# Fitting a helical minibinder to a histidine kinase

An exposed aspartate sits near the end of a helix in our target, a histidine kinase from Oxalobacteraceae, of which the sequence below may be a single domain. It offers a binder a negative charge, a backbone oxygen and a little surface to lean on. Around it lies the site addressed by an 89-residue minibinder.

Target sequence: MQTIQDVMTRDVQSISPQETVQRAAQMMDELNVGSIPVLDGQRLVGMITDRDITVRSTAAGQAPGQTRVGDVMSTDVRTCAPNQTVDEVLGQMGDVQIRRVPVVDTASHEVVGIVSLGDMAAKHSAGIDHTLEEISTPAEPDRSTTGSQTRH

Starting binder: MPERRLTRRDRELVRRVYEESGNERAARRLIRMFRRRRFNRVYIKLWLLYDEGRISEESYLEYVRELREIVEEDEREMREERRRRRRRR

The predicted pose of the binder on its target:
Amino acid sequence: MQTIQDVMTRDVQSISPQETVQRAAQMMDELNVGSIPVLDGQRLVGMITDRDITVRSTAAGQAPGQTRVGDVMSTDVRTCAPNQTVDEVLGQMGDVQIRRVPVVDTASHEVVGIVSLGDMAAKHSAGIDHTLEEISTPAEPDRSTTGSQTRH
Amino acid sequence: MPERRLTRRDRELVRRVYEESGNERAARRLIRMFRRRRFNRVYIKLWLLYDEGRISEESYLEYVRELREIVEEDEREMREERRRRRRRR
């Protein structure tokens, strides 16, 4: 049974809440990712996503070079623990279209890694394909049915 | 899950960005972003090209407007596809 610590990326690329949205956008492009964990020291304080940048910066009319990450980031961040199983966390991702999940050590409360759908699929068995298909569909309120769906 | 099919609007936008910026890598990445419905990533790439001086402000604003129309059309098509699937059951 694989755990998150078996598959997580340990070199977490992060940004501080005091850095600019411009820098976050540059990092997303350089790293080819849609989200970046926001750390204050070693503690996770939020997650900034490509959607946060497009929705909140546009709505506020603020220039990205003058907007701080802390002002637009998401603070209700879904996380997982190193000792959780891959299957357990994949079930959680399938429900909410999450692409990247910070791994937080329960004892220290520090970020010790990050997992992504691609990383988990590459390191997990071929059975994971059904979960990936569900994650790749649009957000699920409109797609929920009363019939059975794929299992985890 | 199958990727999104590129539309004429998608290709025209990428073509204009490529012609103005001269950045073939950016153009190829934009195509991939459209195929995966990563529209917020397209927006960020356009903004970075503008910020780097590779496209003008006037062009940037026009490309963002066109992107919004692409997203609105995609949302309509996705809603219609879901209705078709429900009615068949």
């Amino acid at each position: 049974m694989q755990t998150i610590q078996d598959v997580m990326t340990r070199d977490v690329q992060s940004i501080s809440p005091q850095e600019t949205v411009q820098r976050a956008a540059q990092m997303m492009d350089e790293l080819n990712v849609g989200s970046i964990p926001v750390l204050d020291g070693q503690r996770l304080v939020g997650m900034i996503t490509d959607r946060d940048i497009t929705v909140r910066s546009t709505a506020a009319g603020q220039a990205p070079g003058q907007t701080r990450v802390g002002d637009v980031m998401s603070t209700d961040v879904r996380t997982c623990a190193p000792n959780q199983t891959v299957d357990e966390v994949l079930g959680q991702m399938g429900d909410v279209q999450i692409r990247r999940v910070p791994v937080v050590d329960t004892a220290s409360h520090e970020v010790v890694g990050i997992v992504s759908l691609g990383d988990m699929a590459a390191k997990h068995s071929a059975g994971i394909d059904h979960t990936l298909e569900e994650i790749s569909t649009p957000a699920e309120p409109d797609r929920s049915t009363t019939g059975s769906q794929t299992r985890h | 899950m199958p990727e999104r099919r590129l539309t004429r609007r998608d290709r025209e936008l990428v073509r204009r960005v490529y012609e103005e910026s001269g950045n073939e890598r950016a153009a190829r990445r934009l195509i991939r972003m459209f195929r995966r419905r990563r529209f917020n990533r397209v927006y960020i790439k356009l903004w970075l090209l503008y910020d780097e001086g590779r496209i003008s402000e006037e062009s940037y604003l026009e490309y963002v407007r066109e992107l919004r129309e692409i997203v609105e059309e995609d949302e309509r098509e996705m809603r219609e596809e879901r209705r078709r699937r429900r009615r068949r059951r």

All structures and binding effects here are computed, and however reasonable they look, none has been measured.

That aspartate is target D29. It forms salt bridges with binder R29, on helix 2, and binder K45, on helix 3. Helix 3 supplies most of the interface. At one end, its N40, R41 and Y43 lie around target D50 and T54. In the middle, I44 and L48 cover target A25, and farther along, W47 and D51 meet target Q22.

Every substitution below is in the binder, and each mutant is compared with the baseline, the best design up to that point.

## N40→D + Y43→L

What happens if helix 3 takes an acid for an amide and a leucine for an aromatic ring?

Result: The pair is predicted to impair binding severely, and the mutant has no reliable placement on the target. In the baseline, binder N40 lies against target D50, R51 and T54 and hydrogen-bonds to T54, which binder Y43 also touches. Aspartate would put a negative charge beside target D50, while leucine offers less surface than tyrosine. Either could contribute.

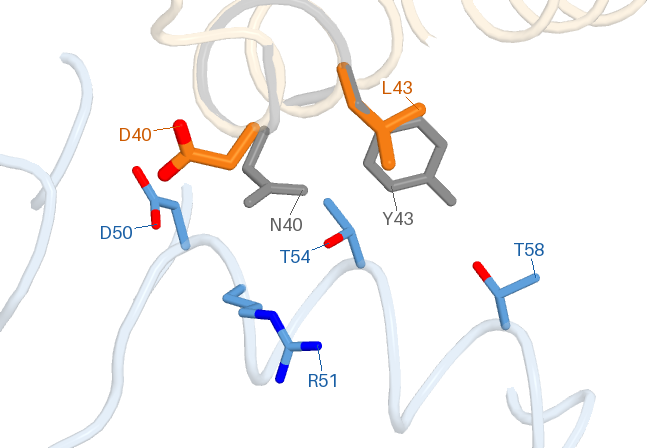
N40→D + Y43→L laid onto the baseline pose near target D50, R51, T54 and T58, with old side chains gray, new ones orange and target residues blue. Only one of the repeated predictions is pictured each time, with dashes for its possible hydrogen bonds; a bond that most other predictions lack is treated as absent in the text.

## M1→S + R41→M

How does the binder fare with serine at its N-terminus and methionine replacing an arginine on helix 3?

Result: This mutant is more likely to bind, by the model. Binder R41 hydrogen-bonded to target N32 and lay against N32, V33 and D50. In a shifted pose, M41 rests on target M28 and D50, and binder R38 picks up a hydrogen bond to N32. A flexible, nonpolar chain plausibly suits the target's methionine. Position 1 makes no lasting contact either way, so R41→M is the likelier cause, though it is not tested alone. Both substitutions enter the baseline.

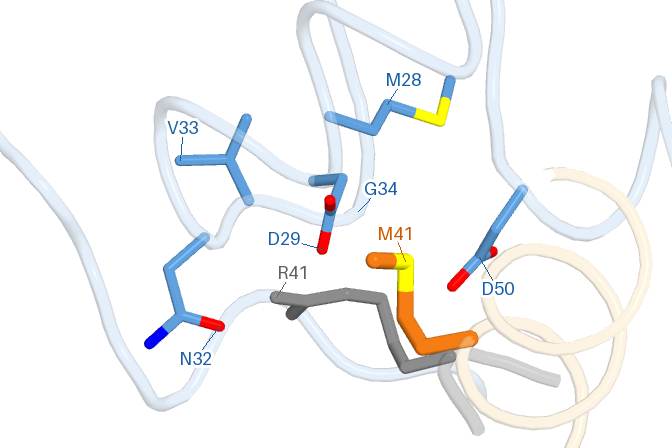
R41→M beside target M28, N32, V33 and D50.

## N40→D + M41→R

What if aspartate at 40 is paired with the original arginine at 41?

Result: The combination is predicted to be strongly deleterious, with no trustworthy pose. Binder N40's hydrogen bond to target T54 and M41's contact with target M28 are both at stake. The starting design docked well with R41, however, and this mutant differs from it only at position 40 and the N-terminus. That points to D40, perhaps repelled by target D50.

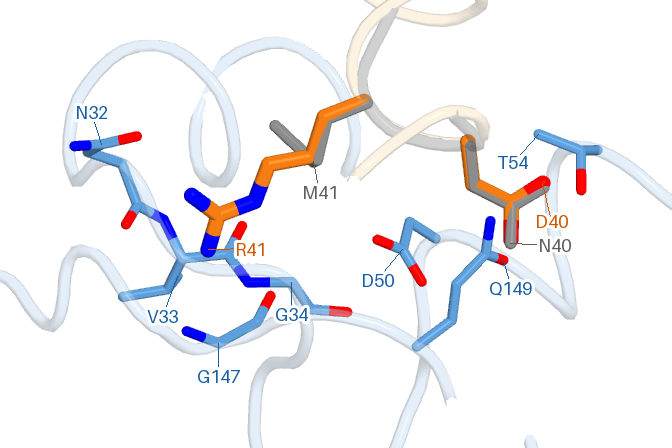
N40→D + M41→R laid onto the baseline pose near target N32, V33, D50 and T54.

## R29→W + L48→I

Suppose helix 2 gains a tryptophan and a leucine on helix 3 becomes its isomer. What follows?

Result: Predicted binding falls sharply. Binder R29 made a salt bridge with target D29 and a hydrogen bond to its backbone, whereas W29 only grazes it. Binder L48 spanned target A25, Q26 and D29, but I48, branched closer to the backbone, just brushes A25. The pose moves and binder D51 reaches target P64, evidently without making up for the weakened hold around D29.

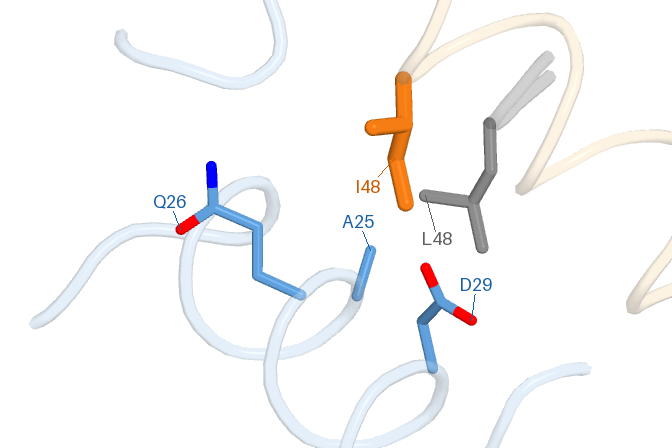
L48→I facing target A25, Q26 and D29.

## M41→E + Y60→S

What do a glutamate on helix 3 and a serine on helix 4 do?

Result: The mutant is far less likely to bind, by the model, and finds no convincing pose. Glutamate would replace binder M41's nonpolar contact with target M28 and bring a like charge toward target D50. Binder Y60 has no consistent target contact, but removing its ring could disturb the binder's own fold.

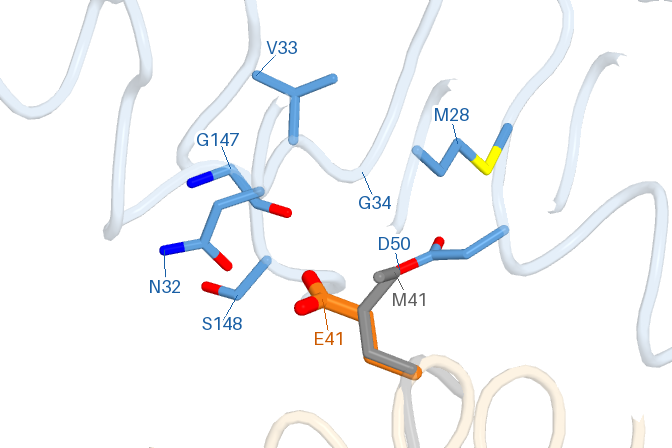
M41→E laid onto the baseline pose near target M28, N32 and D50.

## R37→S + Y43→F

What changes when a loop arginine becomes serine and tyrosine 43 sheds its hydroxyl?

Result: The change is predicted to be neutral. In this baseline, binder Y43 touches target T54 and hydrogen-bonds to the backbone of S57. F43 cannot make that bond, but in an adjusted pose it lies across T54, S57 and T58. Binder position 37 trades a glancing contact with target Q149 for a hydrogen bond to R143. The hydroxyl seems dispensable, unless the two effects cancel. Neither substitution is kept.

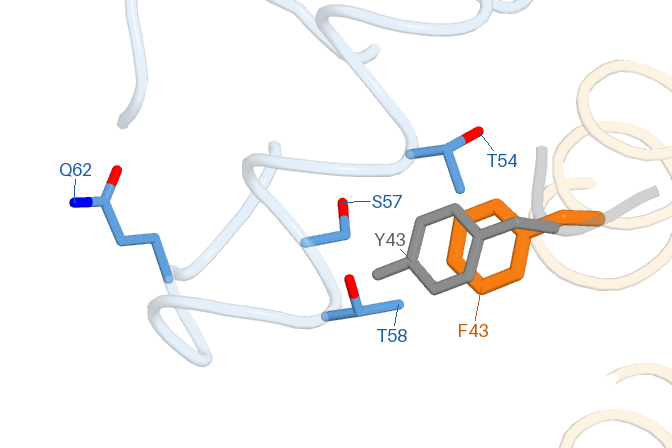
Y43→F beside target T54, S57 and T58.

## S1→L + N40→Y

How about leucine at the N-terminus and a large aromatic residue at 40?

Result: These substitutions are predicted to impair binding. Binder Y40 still touches target D50, R51 and T54, but the pose shifts and the hydrogen bond to T54 disappears. Since position 1 stays out of contact, the likely lesson is that bulk cannot replace asparagine's well-placed amide.

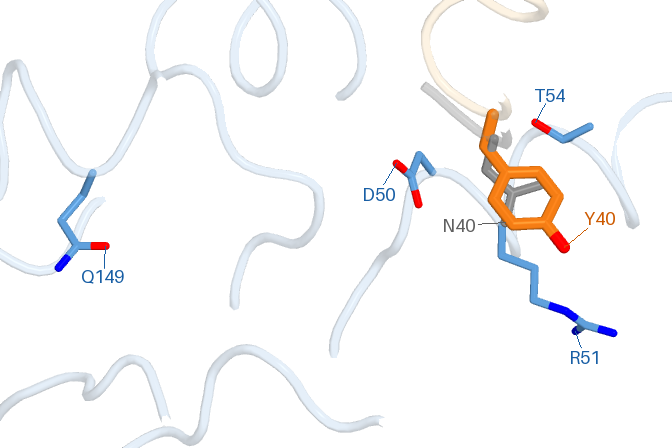
N40→Y near target D50, R51 and T54.

## M41→L + Y43→L

What is the effect of leucine at both of these helix 3 positions?

Result: It is predicted to be highly deleterious. Binder L41 keeps target D50 but loses M28, perhaps because a branched chain lacks methionine's reach. L43 keeps target T54 but has no hydrogen bond to S57. As the binder shifts, its N40 also loses touch with target R51. Nonpolar character alone does not appear sufficient, though the loss cannot be divided between the two leucines.

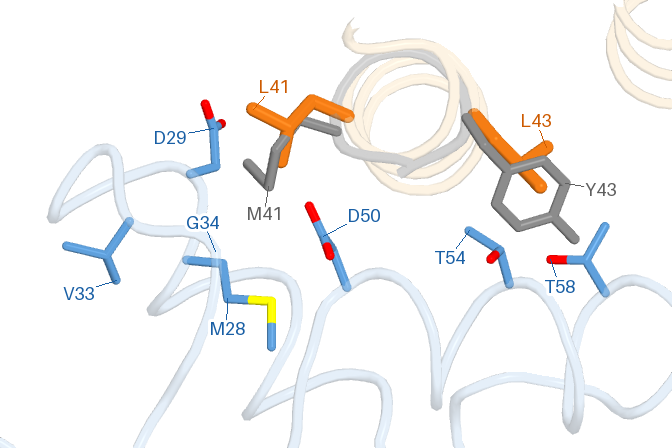
M41→L + Y43→L near target M28, D50, T54 and T58.

## R29→K + D51→L

What if one basic residue replaces another on helix 2, while an acid on helix 3 becomes leucine?

Result: Together they are predicted to improve binding. Binder K29 preserves arginine's salt bridge and backbone hydrogen bond to target D29. Binder L51 gives up aspartate's hydrogen bond to target Q22 and instead nestles against Q22 and P64, whose ring suits a nonpolar neighbor. The pose shifts, and binder R38 loses its bond to target N32. The new packing is a plausible source of the gain, but neither substitution is isolated. Both join the baseline.

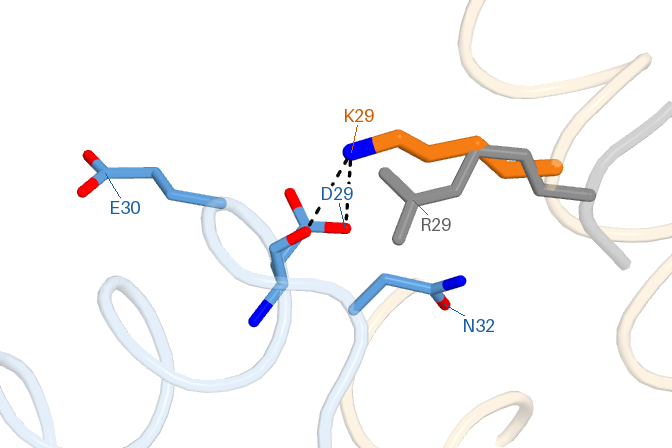
R29→K beside target D29, E30 and N32.

## M41→R + Y43→L

In this new setting, how do arginine at 41 and leucine at 43 perform?

Result: The model makes this mutant less likely to bind. Binder R41 regains its contacts with target N32 and V33, including the hydrogen bond, but gives up M28. Binder Y43 now covers target T54 and T58, whereas L43 reaches only T54. Binder I44 also meets T54 in the shifted pose. The outcome fits a preference for methionine at 41, a ring at 43, or both.

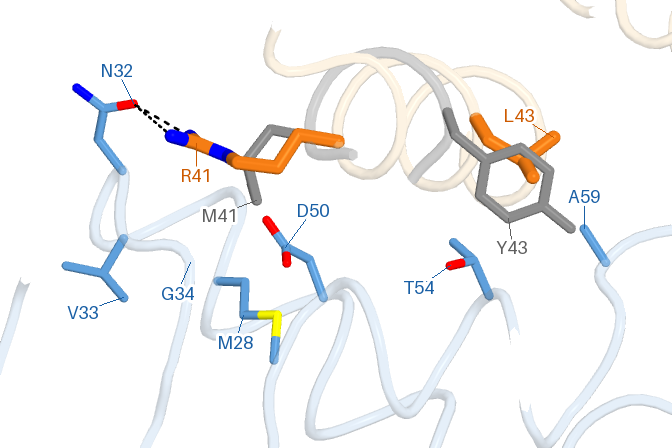
M41→R + Y43→L near target M28, N32, D50 and T54.

## W47→F + L51→F

What happens with phenylalanines on neighboring turns of helix 3?

Result: The pair is predicted to be deleterious. Binder W47 spreads over target V21, Q22, A25 and P64, while the smaller F47 retains only P64. Binder F51 keeps Q22 but loses P64. The pose changes, and binder N40 no longer packs against target T54. Two phenyl rings apparently fit this patch less well than an indole and a leucine.

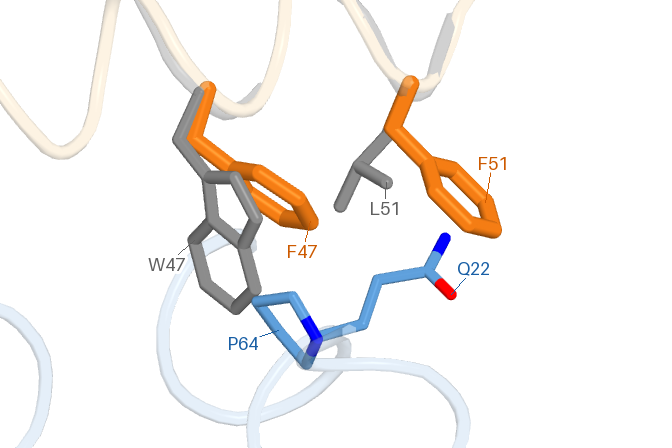
W47→F + L51→F near target Q22 and P64, with the old binder laid onto the new pose.

## R36→K + L51→P

What comes of a lysine on helix 2 and a proline on helix 3?

Result: A large loss of binding is predicted. Binder R36 only skimmed target N32, so K36's lack of contact probably matters little. In the altered pose, binder P51 loses target P64 and scarcely reaches Q22. Proline also lacks the backbone NH that a helix uses for hydrogen bonding, so it may distort helix 3.

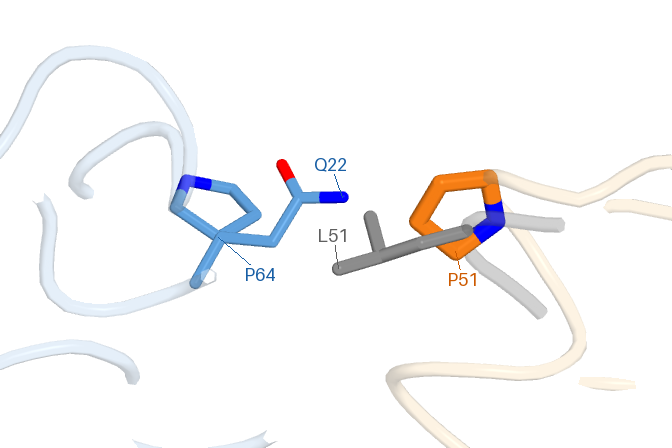
L51→P facing target Q22 and P64.

## N40→R + I44→A

What if position 40 grows into arginine while position 44 shrinks to alanine?

Result: This is predicted to impair binding greatly, leaving no dependable pose. Binder I44 fills the space among target A25, D50 and I53, which alanine would leave partly empty. Arginine at 40 might pair with target D50, but it is much longer than asparagine and would also approach the positive R51. Either change could be responsible.

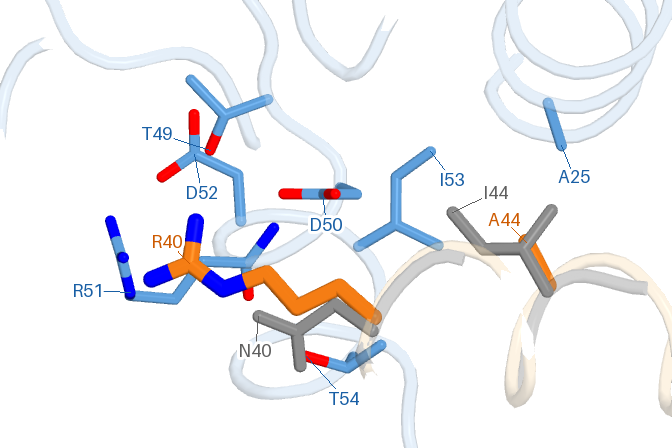
N40→R + I44→A laid onto the baseline pose near target A25, D50, R51, I53 and T54.

## R38→K + R89→N

How does the design respond to lysine in the loop before helix 3 and asparagine at the C-terminus?

Result: Predicted binding is essentially unchanged. Binder R38 touches target R99, at the price of bringing two positive charges together. After a shift in pose, K38 has no persistent contact, so lost packing and relieved repulsion may offset each other. Position 89 is uninvolved before and after. The baseline stays as it is.

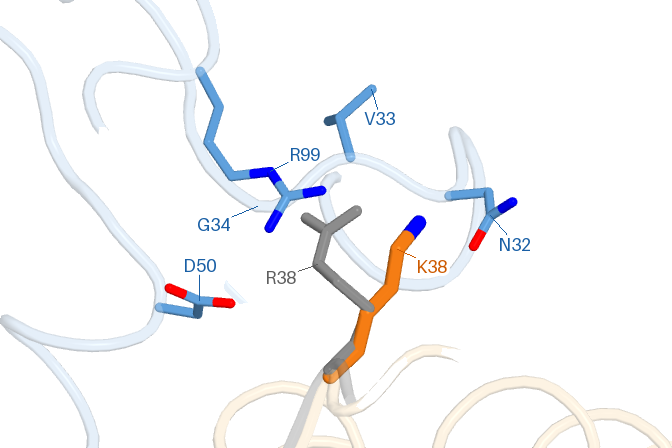
R38→K near target N32, D50 and R99.

## L48→S + R89→H

What follows from serine on helix 3 and histidine at the C-terminus?

Result: By the model, the mutant is much less likely to bind, and its placement is uncertain. Binder L48 covered target A25, Q26 and D29, a surface that small, polar serine is poorly suited to span. Binder R89 had no stable contact to lose, making L48→S the probable cause.

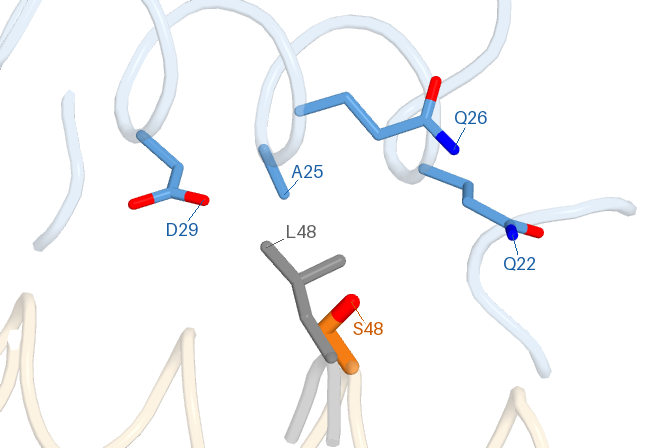
L48→S laid onto the baseline pose near target A25, Q26 and D29.

## What this target wants from a binder

The best design carries M1→S + R29→K + R41→M + D51→L. It has a confidently modelled interface and is predicted to bind better than the starting design.

Final binder: SPERRLTRRDRELVRRVYEESGNERAARKLIRMFRRRRFNMVYIKLWLLYLEGRISEESYLEYVRELREIVEEDEREMREERRRRRRRR

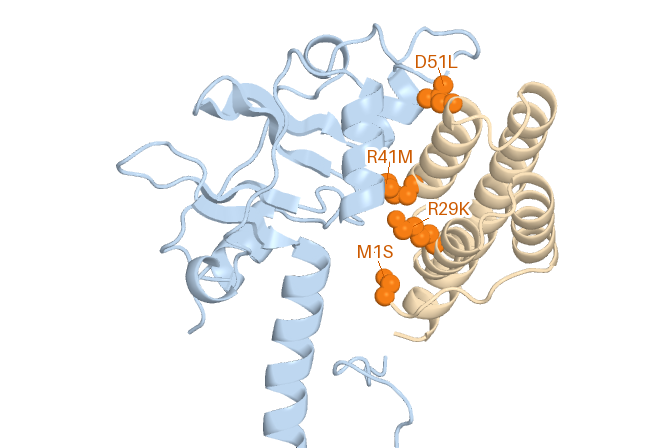
The final complex, with the target pale blue, the binder pale orange and side chains that differ from the start as orange spheres.

The predictions favor a helix with a well-fitted nonpolar face. On the binder, that means methionine at 41 reaching target M28, isoleucine at 44 between A25 and I53, and leucine at 48 across A25, Q26 and D29. Tryptophan at 47 and leucine at 51 cover the patch around target Q22 and P64, and an aromatic ring at 43, tyrosine or phenylalanine, lies over T54 and T58.

Polar contacts flank this face. The favored designs keep binder N40 hydrogen-bonded to target T54, and positive side chains at binder positions 29 and 45 beside target D29, although 45 is never varied. The binder's termini and loop positions 37 and 38 appear more permissive.

The predictions argue against acids at binder positions 40 and 41, near target D50, and against bulky residues at 40 or proline within helix 3. They also disfavor shrinking or reshaping the side chains at 44, 47 and 48. Because substitutions come in pairs, these preferences are inferences, best supported where several mutants agree.